Engineer: The target is YxiS from Bacillales: MDGKEREQQIVSNYQNDEKMMILIYAQWCINHGLDPKAIYMEAYPNQESNNALEEAIELTVPKEESDVISSDMLMNVLQLFGNNDLAFIVQREIEKMEKQEPRK

The starting nanobody, numbered sequentially like the target, is: EVQLVESGGGLVQPGRSLTLSCAASGFTPGYFQMGWYRQAPGKQRELVAAIMLFYEEYADSVKGRFTISRDNAKNSIYLQMNSLRPEDTALYYCAAKSFIRRSSDDYWGQGTQVTVSS

This is the structural model for those sequences.
């Protein structure tokens, strides 16, 4: 495999993975009672709309039907894709949840 | 129709390497985690490695020896298995599982046998 084929493979992987990253993020928000649109807009206030985010929100399921999505996995994926502004806001929300009263 | 086809299994000596391949067809891309699972006779199927968004997960027993990788353009995943041990002997399955929805509607291949023996 030459360098051109490897570069095209890497680009294709990122394009498909970006959609999955957005769905994971949206579902994580739903599972924690957070508004994925509000958090996204805080991270990226100059963007008017995001069709990928809207599509992802439509594909989310109620928390009780969702598989477990760990906060560590979401943070790693957001940072891998260079979504550092979104990762910062998500980390803030994680820290708020860690400071909430423990369940009985 | 979704199909997952594994290949690359075989009989090898301990300490040797194998590469497994899984080609997916009829698969609608997007919202599935892909991975390798294995089942030894009389045991439950267990996760070996899974990949999503370049995020990789491994069973403790294979960490440092096995590497999962993916080529989305070919709709395929691979498992590089190094330093194979007799306890790695199993039928290895490729799977595509919904990461979002807890479901029994996951897709599974037919499996490829890996046997590690002198």
């Amino acid at each position: 495999m030459d360098g051109k084929e490897r570069e095209q493979q890497i680009v294709s992987n990122y394009q498909n993975d970006e959609k999955m990253m957005i769905l994971i993020y949206a579902q994580w928000c739903i599972n924690h009672g957070l508004d994925p649109k509000a958090i996204y807009m805080e991270a990226y206030p100059n963007q008017e709309s995001n069709n990928a985010l809207e599509e992802a929100i439509e594909l989310t399921v109620p928390k009780e039907e969702s598989d477990v999505i760990s906060s560590d996995m979401l943070m790693n994926v957001l940072q891998l894709f260079g979504n550092n502004d979104l990762a910062f806001i998500v980390q803030r929300e994680i820290e708020k949840m860690e400071k909430q009263e423990p369940r009985k | 129709e979704v199909q997952l086809v594994e290949s690359g299994g075989g009989l090898v000596q301990p300490g040797r390497s194998l590469t497994l391949s899984c080609a997916a067809s009829g698969f609608t891309p997007g919202y599935f985690q892909m991975g390798w699972y294995r089942q030894a006779p009389g045991k439950q199927r267990e996760l070996v490695a899974a990949i999503m968004l370049f995020y990789e997960e491994y069973a403790d027993s294979v960490k440092g020896r096995f590497t999962i990788s993916r080529d989305n353009a070919k709709n395929s995943i691979y498992l590089q298995m190094n330093s194979l041990r007799p306890e790695d002997t199993a039928l290895y399955y490729c799977a595509a599982k919904s990461f979002i929805r807890r479901s029994s509607d996951d897709y599974w291949g037919q499996g490829t046998q890996v046997t590690v023996s002198s």

Analyst: All structures and binding changes here are a computational model's predictions, not measurements.

Engineer: What does G30P+L53G+R101K do, with a mutation in each of the nanobody's CDR loops?

Analyst: The starting design has no reliable pose, so the old residues' contacts are unknown. Predicted affinity is about unchanged. The variant cannot be placed either, and the start remains the baseline.

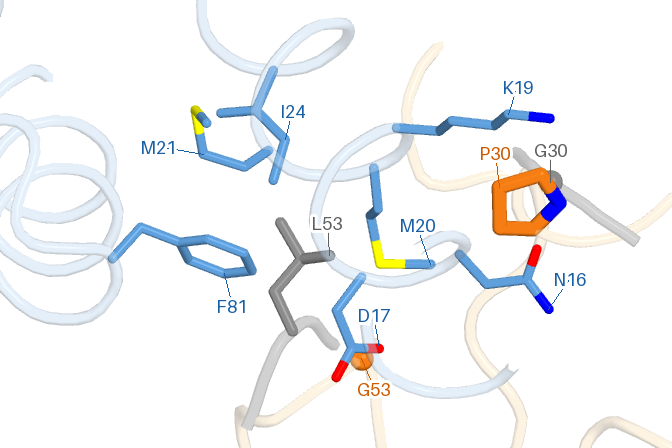
L53G and G30P, with old side chains gray and new ones orange, near target Asn16, Met20 and Ile24 in blue. Only one of the repeated predictions is pictured each time, with dashes for its possible hydrogen bonds; the discussion ignores those that don't recur across predictions.

Engineer: And F99Y+R101F+R102Q, all in CDR3?

Analyst: It ranks lower. The loop loses positive charge and gains aromatic bulk, but there is still no dependable pose to explain the result.

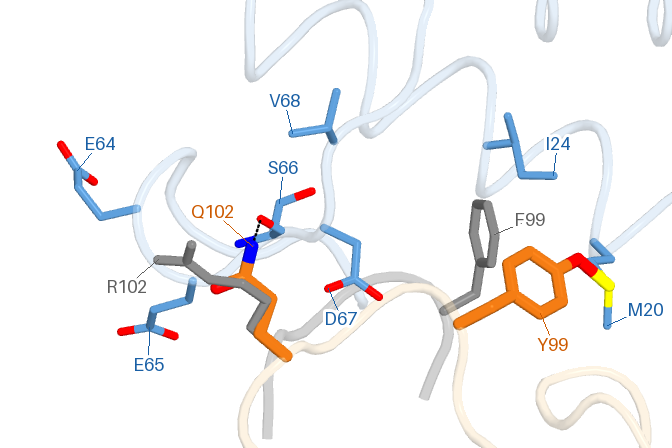
R102Q and F99Y near target Met20, Glu65 and Asp67.

Engineer: What about Y31M+Q33M+I100Y?

Analyst: Predicted affinity falls. CDR1 gives up hydrogen-bonding groups while CDR3 gains a ring, though the contacts remain unknown.

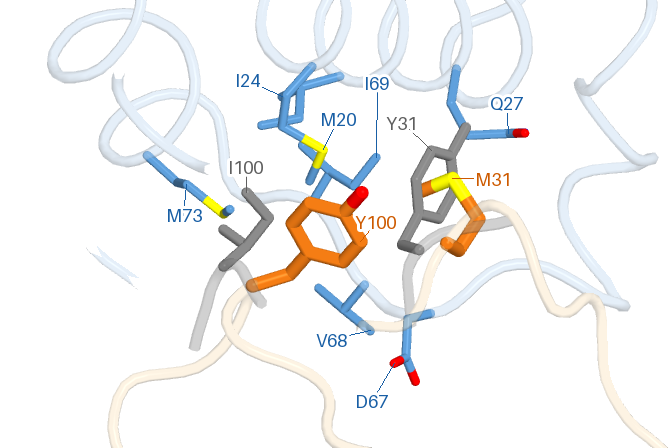
I100Y and Y31M near target Met20, Gln27 and Ile69, with the old binder laid onto the new pose.

Engineer: What does P29I do alone in CDR1?

Analyst: Predicted affinity rises sharply, making this the baseline. A credible pose emerges, yet Ile29 only grazes target Asn16. Removing proline's backbone constraint may let the loop seat its other residues.

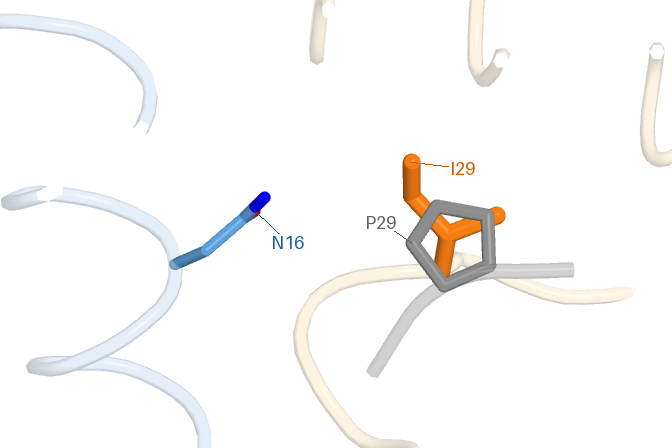
P29I beside target Asn16.

Engineer: With Ile29 carried forward, how does G30E+L53I+R101E fare?

Analyst: Gly30 brushes target Asn16, Lys19 and Met20. Leu53 in CDR2 rests on the target's helical Met20, Ile24 and Val77, while Arg101 meets target Val61 and forms a salt bridge with Glu65. The variant ranks far lower and has no clear pose. Glu101 might repel target Glu65, but this step cannot separate that from crowding at binder position 30 or 53.

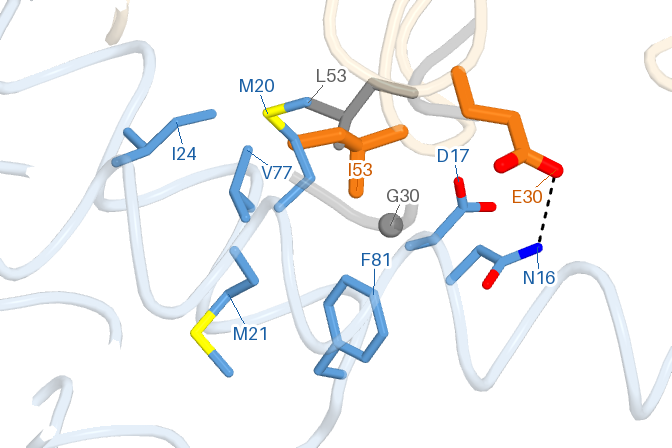
L53I and G30E near target Asn16, Met20 and Val77.

Engineer: And Q33E+L53V+F99I?

Analyst: Gln33 skims target Met20, Phe99 leans on it, and Leu53 covers the hydrophobic patch around it. Predicted affinity falls. Glu33 still skims Met20, Val53 meets target Asp17, Met20 and Phe81, and Ile99 reaches target Met20, Leu23 and Ile24. However, binder Tyr31 loses its hold on target Ala52 and Ala56, which may outweigh the new packing.

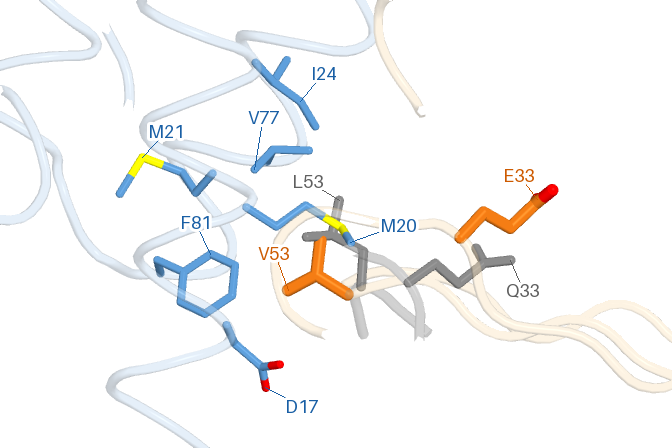
L53V and Q33E near target Asp17, Met20 and Phe81.

Engineer: What happens with L53F alone?

Analyst: Leu53 sits against target Met20, Ile24 and Val77. With phenylalanine the design ranks far lower, and its placement becomes uncertain. Both residues are hydrophobic, so the ring's size or shape is the likely problem.

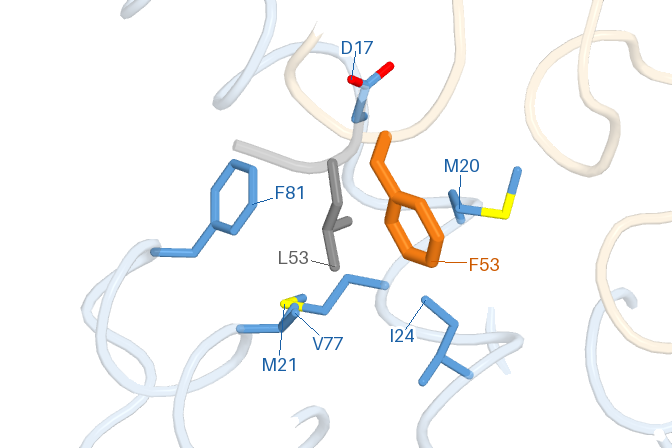
L53F near target Met20, Ile24 and Val77.

Engineer: How about T28I+G30P+R102H?

Analyst: Thr28 lightly touches target Lys19 and Glu55, Gly30 lies near target Met20, and Arg102 hydrogen-bonds to the backbone of target Glu64 and Glu65. Predicted affinity falls steeply, leaving no trustworthy pose. Proline could distort CDR1, or histidine could lack the reach and charge that suit this acidic stretch.

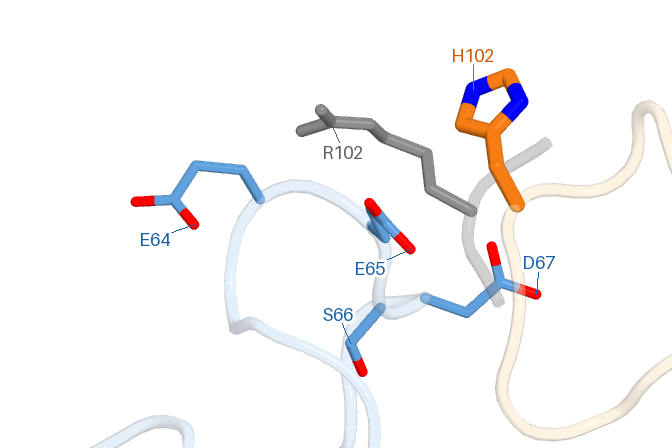
R102H near target Glu64, Glu65, Ser66 and Asp67.

Engineer: What comes of G30Q+Y31W+I100H?

Analyst: Next to Gly30, Tyr31 nestles among target Lys19, Leu23, Glu55, Ala56 and Leu59, hydrogen-bonding to Glu55 and the Ala52 backbone. Ile100 lies against target Leu23 and Gln27, and its backbone bonds to Ser66 and Asp67. This step ranks far lower. No convincing pose remains, perhaps because bulkier or more polar groups disrupt these close fits.

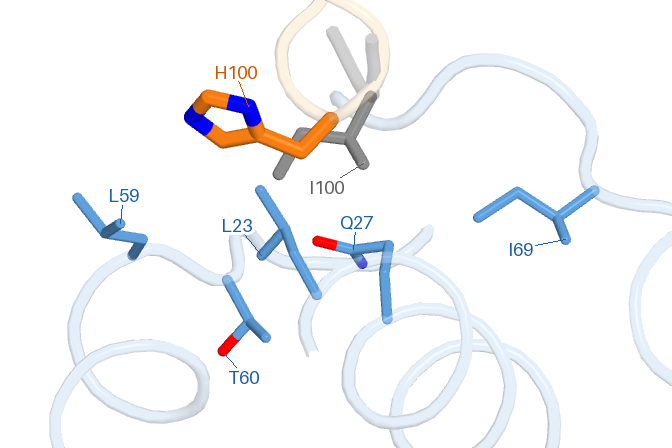
I100H near target Leu23, Gln27 and Ile69.

Engineer: And T28K+I100F+R101H?

Analyst: Thr28 borders target Lys19, Ile100 contacts target Leu23 and Gln27, and Arg101 pairs with target Glu65. There is a large fall in predicted affinity, and the pose is unresolved. Repulsion between the lysines or an oversized Phe100 could be responsible.

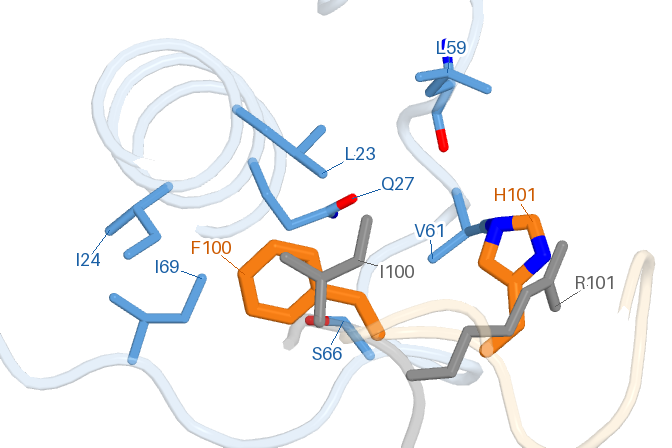
I100F and R101H near target Leu23, Gln27 and Val61.

Engineer: What does F32Y+I100V+R101N do?

Analyst: Phe32 only grazes target Met20. Ile100 holds target Leu23 and Gln27, and Arg101 holds target Val61 and Glu65. The variant ranks far higher and becomes the baseline.

In a shifted pose, Tyr32 brushes target Leu59. Val100 keeps the earlier packing and the backbone bond to target Asp67, and adds Ile69. Asn101 stays on target Val61 without the salt bridge. In CDR2, Leu53 gains target Met73, Phe54 trades target Phe81 for Asn76, and Glu56 bonds to target Gln15, although framework bonds to target Gln9 and Ser12 disappear. Smaller CDR3 side chains may let the nanobody settle better, but no single mutation can take the credit.

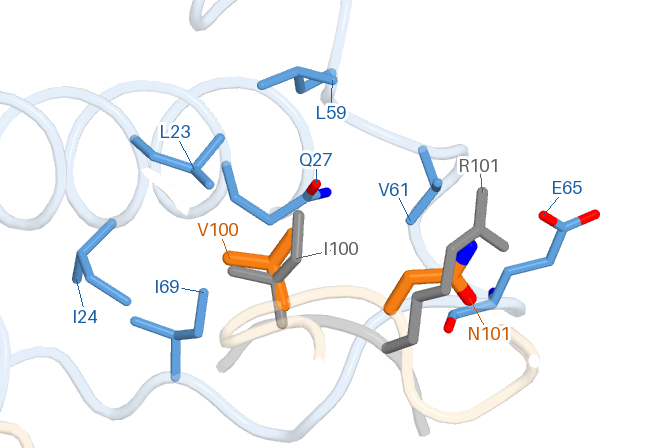
I100V and R101N near target Leu23, Val61 and Ile69.

Engineer: On that baseline, how does L53F behave?

Analyst: Leu53 now spans target Met20, Ile24, Met73 and Val77. Predicted affinity again falls sharply. Phe53 retains only Ile24, and neighboring CDR2 residues let go of target Asn76 and Gln15, suggesting that the ring displaces the loop.

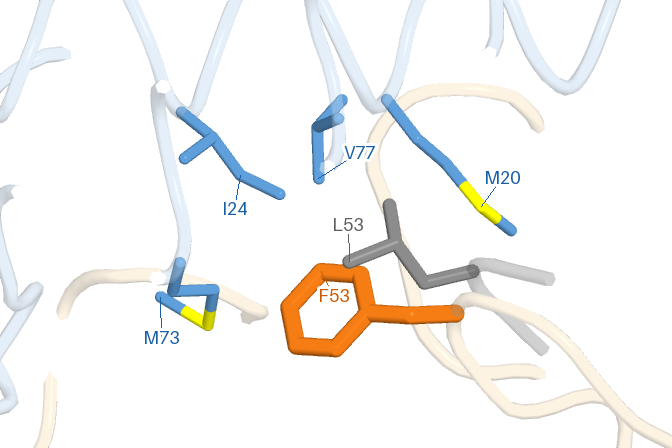
L53F near target Met20, Ile24, Met73 and Val77.

Engineer: What about E56N, also in CDR2?

Analyst: Glu56 hydrogen-bonds to target Gln15. The mutation ranks lower. Asn56 finds no lasting partner, and the pose moves, losing packing on target Met73 and Asn76. Asparagine is probably too short to keep the bond.

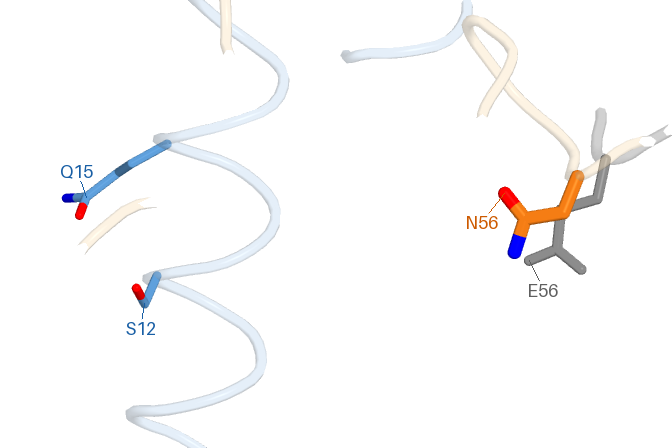
E56N near target Ser12 and Gln15.

Engineer: And R102N?

Analyst: Arg102 bonds to the backbone of target Glu64, Glu65 and Ser66 and lies against Asp67. Predicted affinity falls a long way. Asn102 keeps all but the Glu64 bond, yet the pose shifts and distant bonds to target Gln15 and Asp17 vanish. Arginine's length and charge may help orient the whole binder.

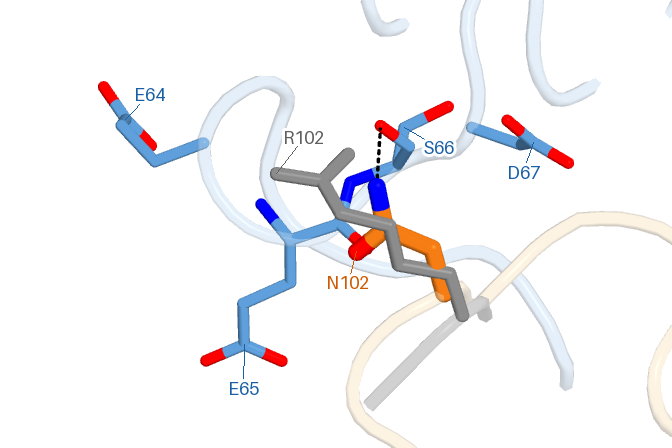
R102N near target Glu64, Glu65, Ser66 and Asp67.

Engineer: How does G30S+Q33V+L53F compare?

Analyst: Gly30 shares a backbone hydrogen bond with target Met20, Gln33 has no stable contact, and Leu53 occupies its hydrophobic patch. The combination ranks far lower. Ser30 meets target Lys19, Val33 grazes target Met20, and Phe53 spreads as far as target Asp17, Met21 and Phe81. That broader packing apparently cannot offset a shifted pose that costs binder Thr28, Phe54 and Glu56 contacts.

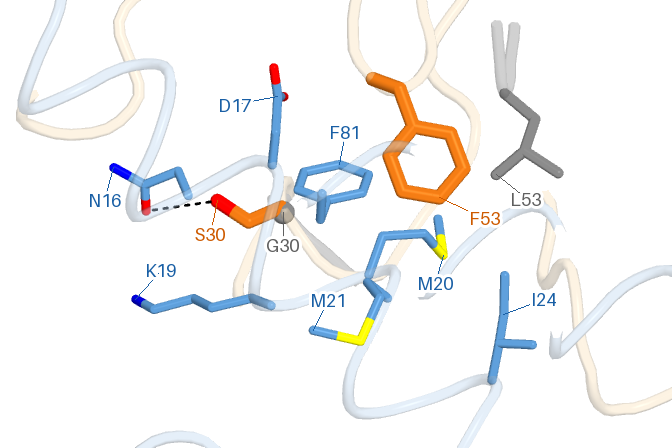
L53F and G30S near target Lys19, Met20 and Phe81, with the old binder laid onto the new pose.

Engineer: What does I51T change in CDR2?

Analyst: Ile51 makes only glancing contact with target Gln15 and Asn16. Predicted affinity falls. Thr51 has no persistent contact, and the loop loses target Met73, Asn76 and Gln15, so isoleucine may be supporting its shape.

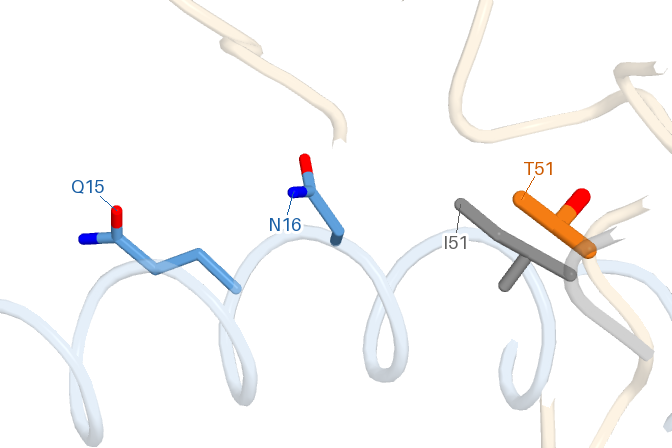
I51T near target Gln15 and Asn16.

Engineer: And Y31M alone?

Analyst: Tyr31 lies between the target's helical segments, bonding to Ala52 and Glu55. Methionine ranks far lower, with no reliable pose. It offers neither a ring nor a hydroxyl, and the site probably uses both.

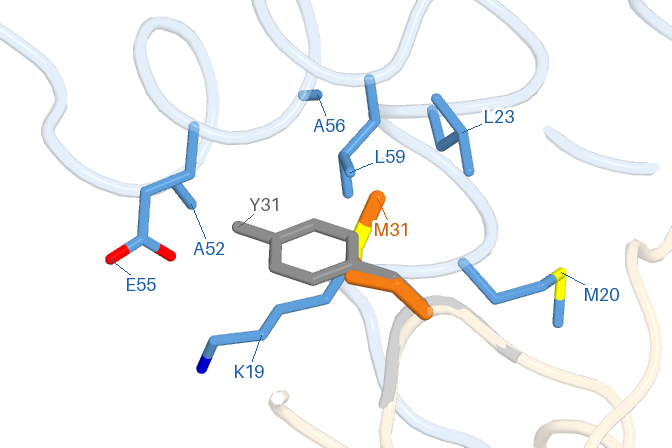
Y31M near target Leu23, Ala52 and Glu55, with the variant laid onto the earlier pose.

Engineer: What about Y32V next door?

Analyst: Tyr32 just brushes target Leu59. Predicted affinity falls steeply, and the binder can no longer be placed with confidence. So slight a contact does not explain this; the ring may brace CDR1.

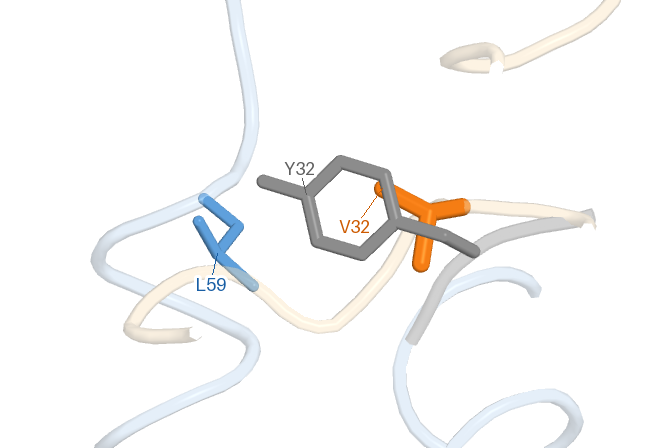
Y32V near target Leu59, with the variant laid onto the earlier pose.

Engineer: Which design ranks highest overall?

Analyst: P29I+F32Y+I100V+R101N ranks far above the start, with a moderately confident predicted interface. Its sequence is: EVQLVESGGGLVQPGRSLTLSCAASGFTIGYYQMGWYRQAPGKQRELVAAIMLFYEEYADSVKGRFTISRDNAKNSIYLQMNSLRPEDTALYYCAAKSFVNRSSDDYWGQGTQVTVSS

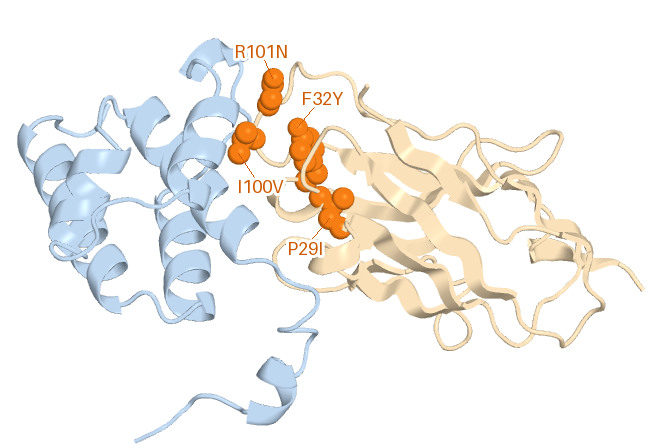
The whole final complex, with the target pale blue, the binder pale orange and side chains that differ from the start as orange spheres.

Engineer: What does this target want from a binder?

Analyst: In CDR1, the predictions favor Tyr31, whose ring packs between the target's helices while it bonds to Ala52 and Glu55. In CDR2, they favor aliphatic Leu53 on the target's Met20 patch, Phe54 against target Asn76, Val77 and Leu80, and Glu56 reaching target Gln15. In CDR3, compact Val100 and long, positive Arg102 follow the target backbone from Glu64 to Asp67, while a salt bridge from binder position 101 appears dispensable. Framework Ile68, Arg70 and Asn72 add hydrogen bonds at target Gln15 and Asp17.

Binder Ile29, Tyr32 and Ile51 are favored despite little contact, probably for loop shape. The predictions argue against proline at 29, phenylalanine at 53, and smaller side chains at 31, 32, 56 or 102. Replacing Gly30 or enlarging position 100 also looks risky, though that evidence comes only from combined mutations.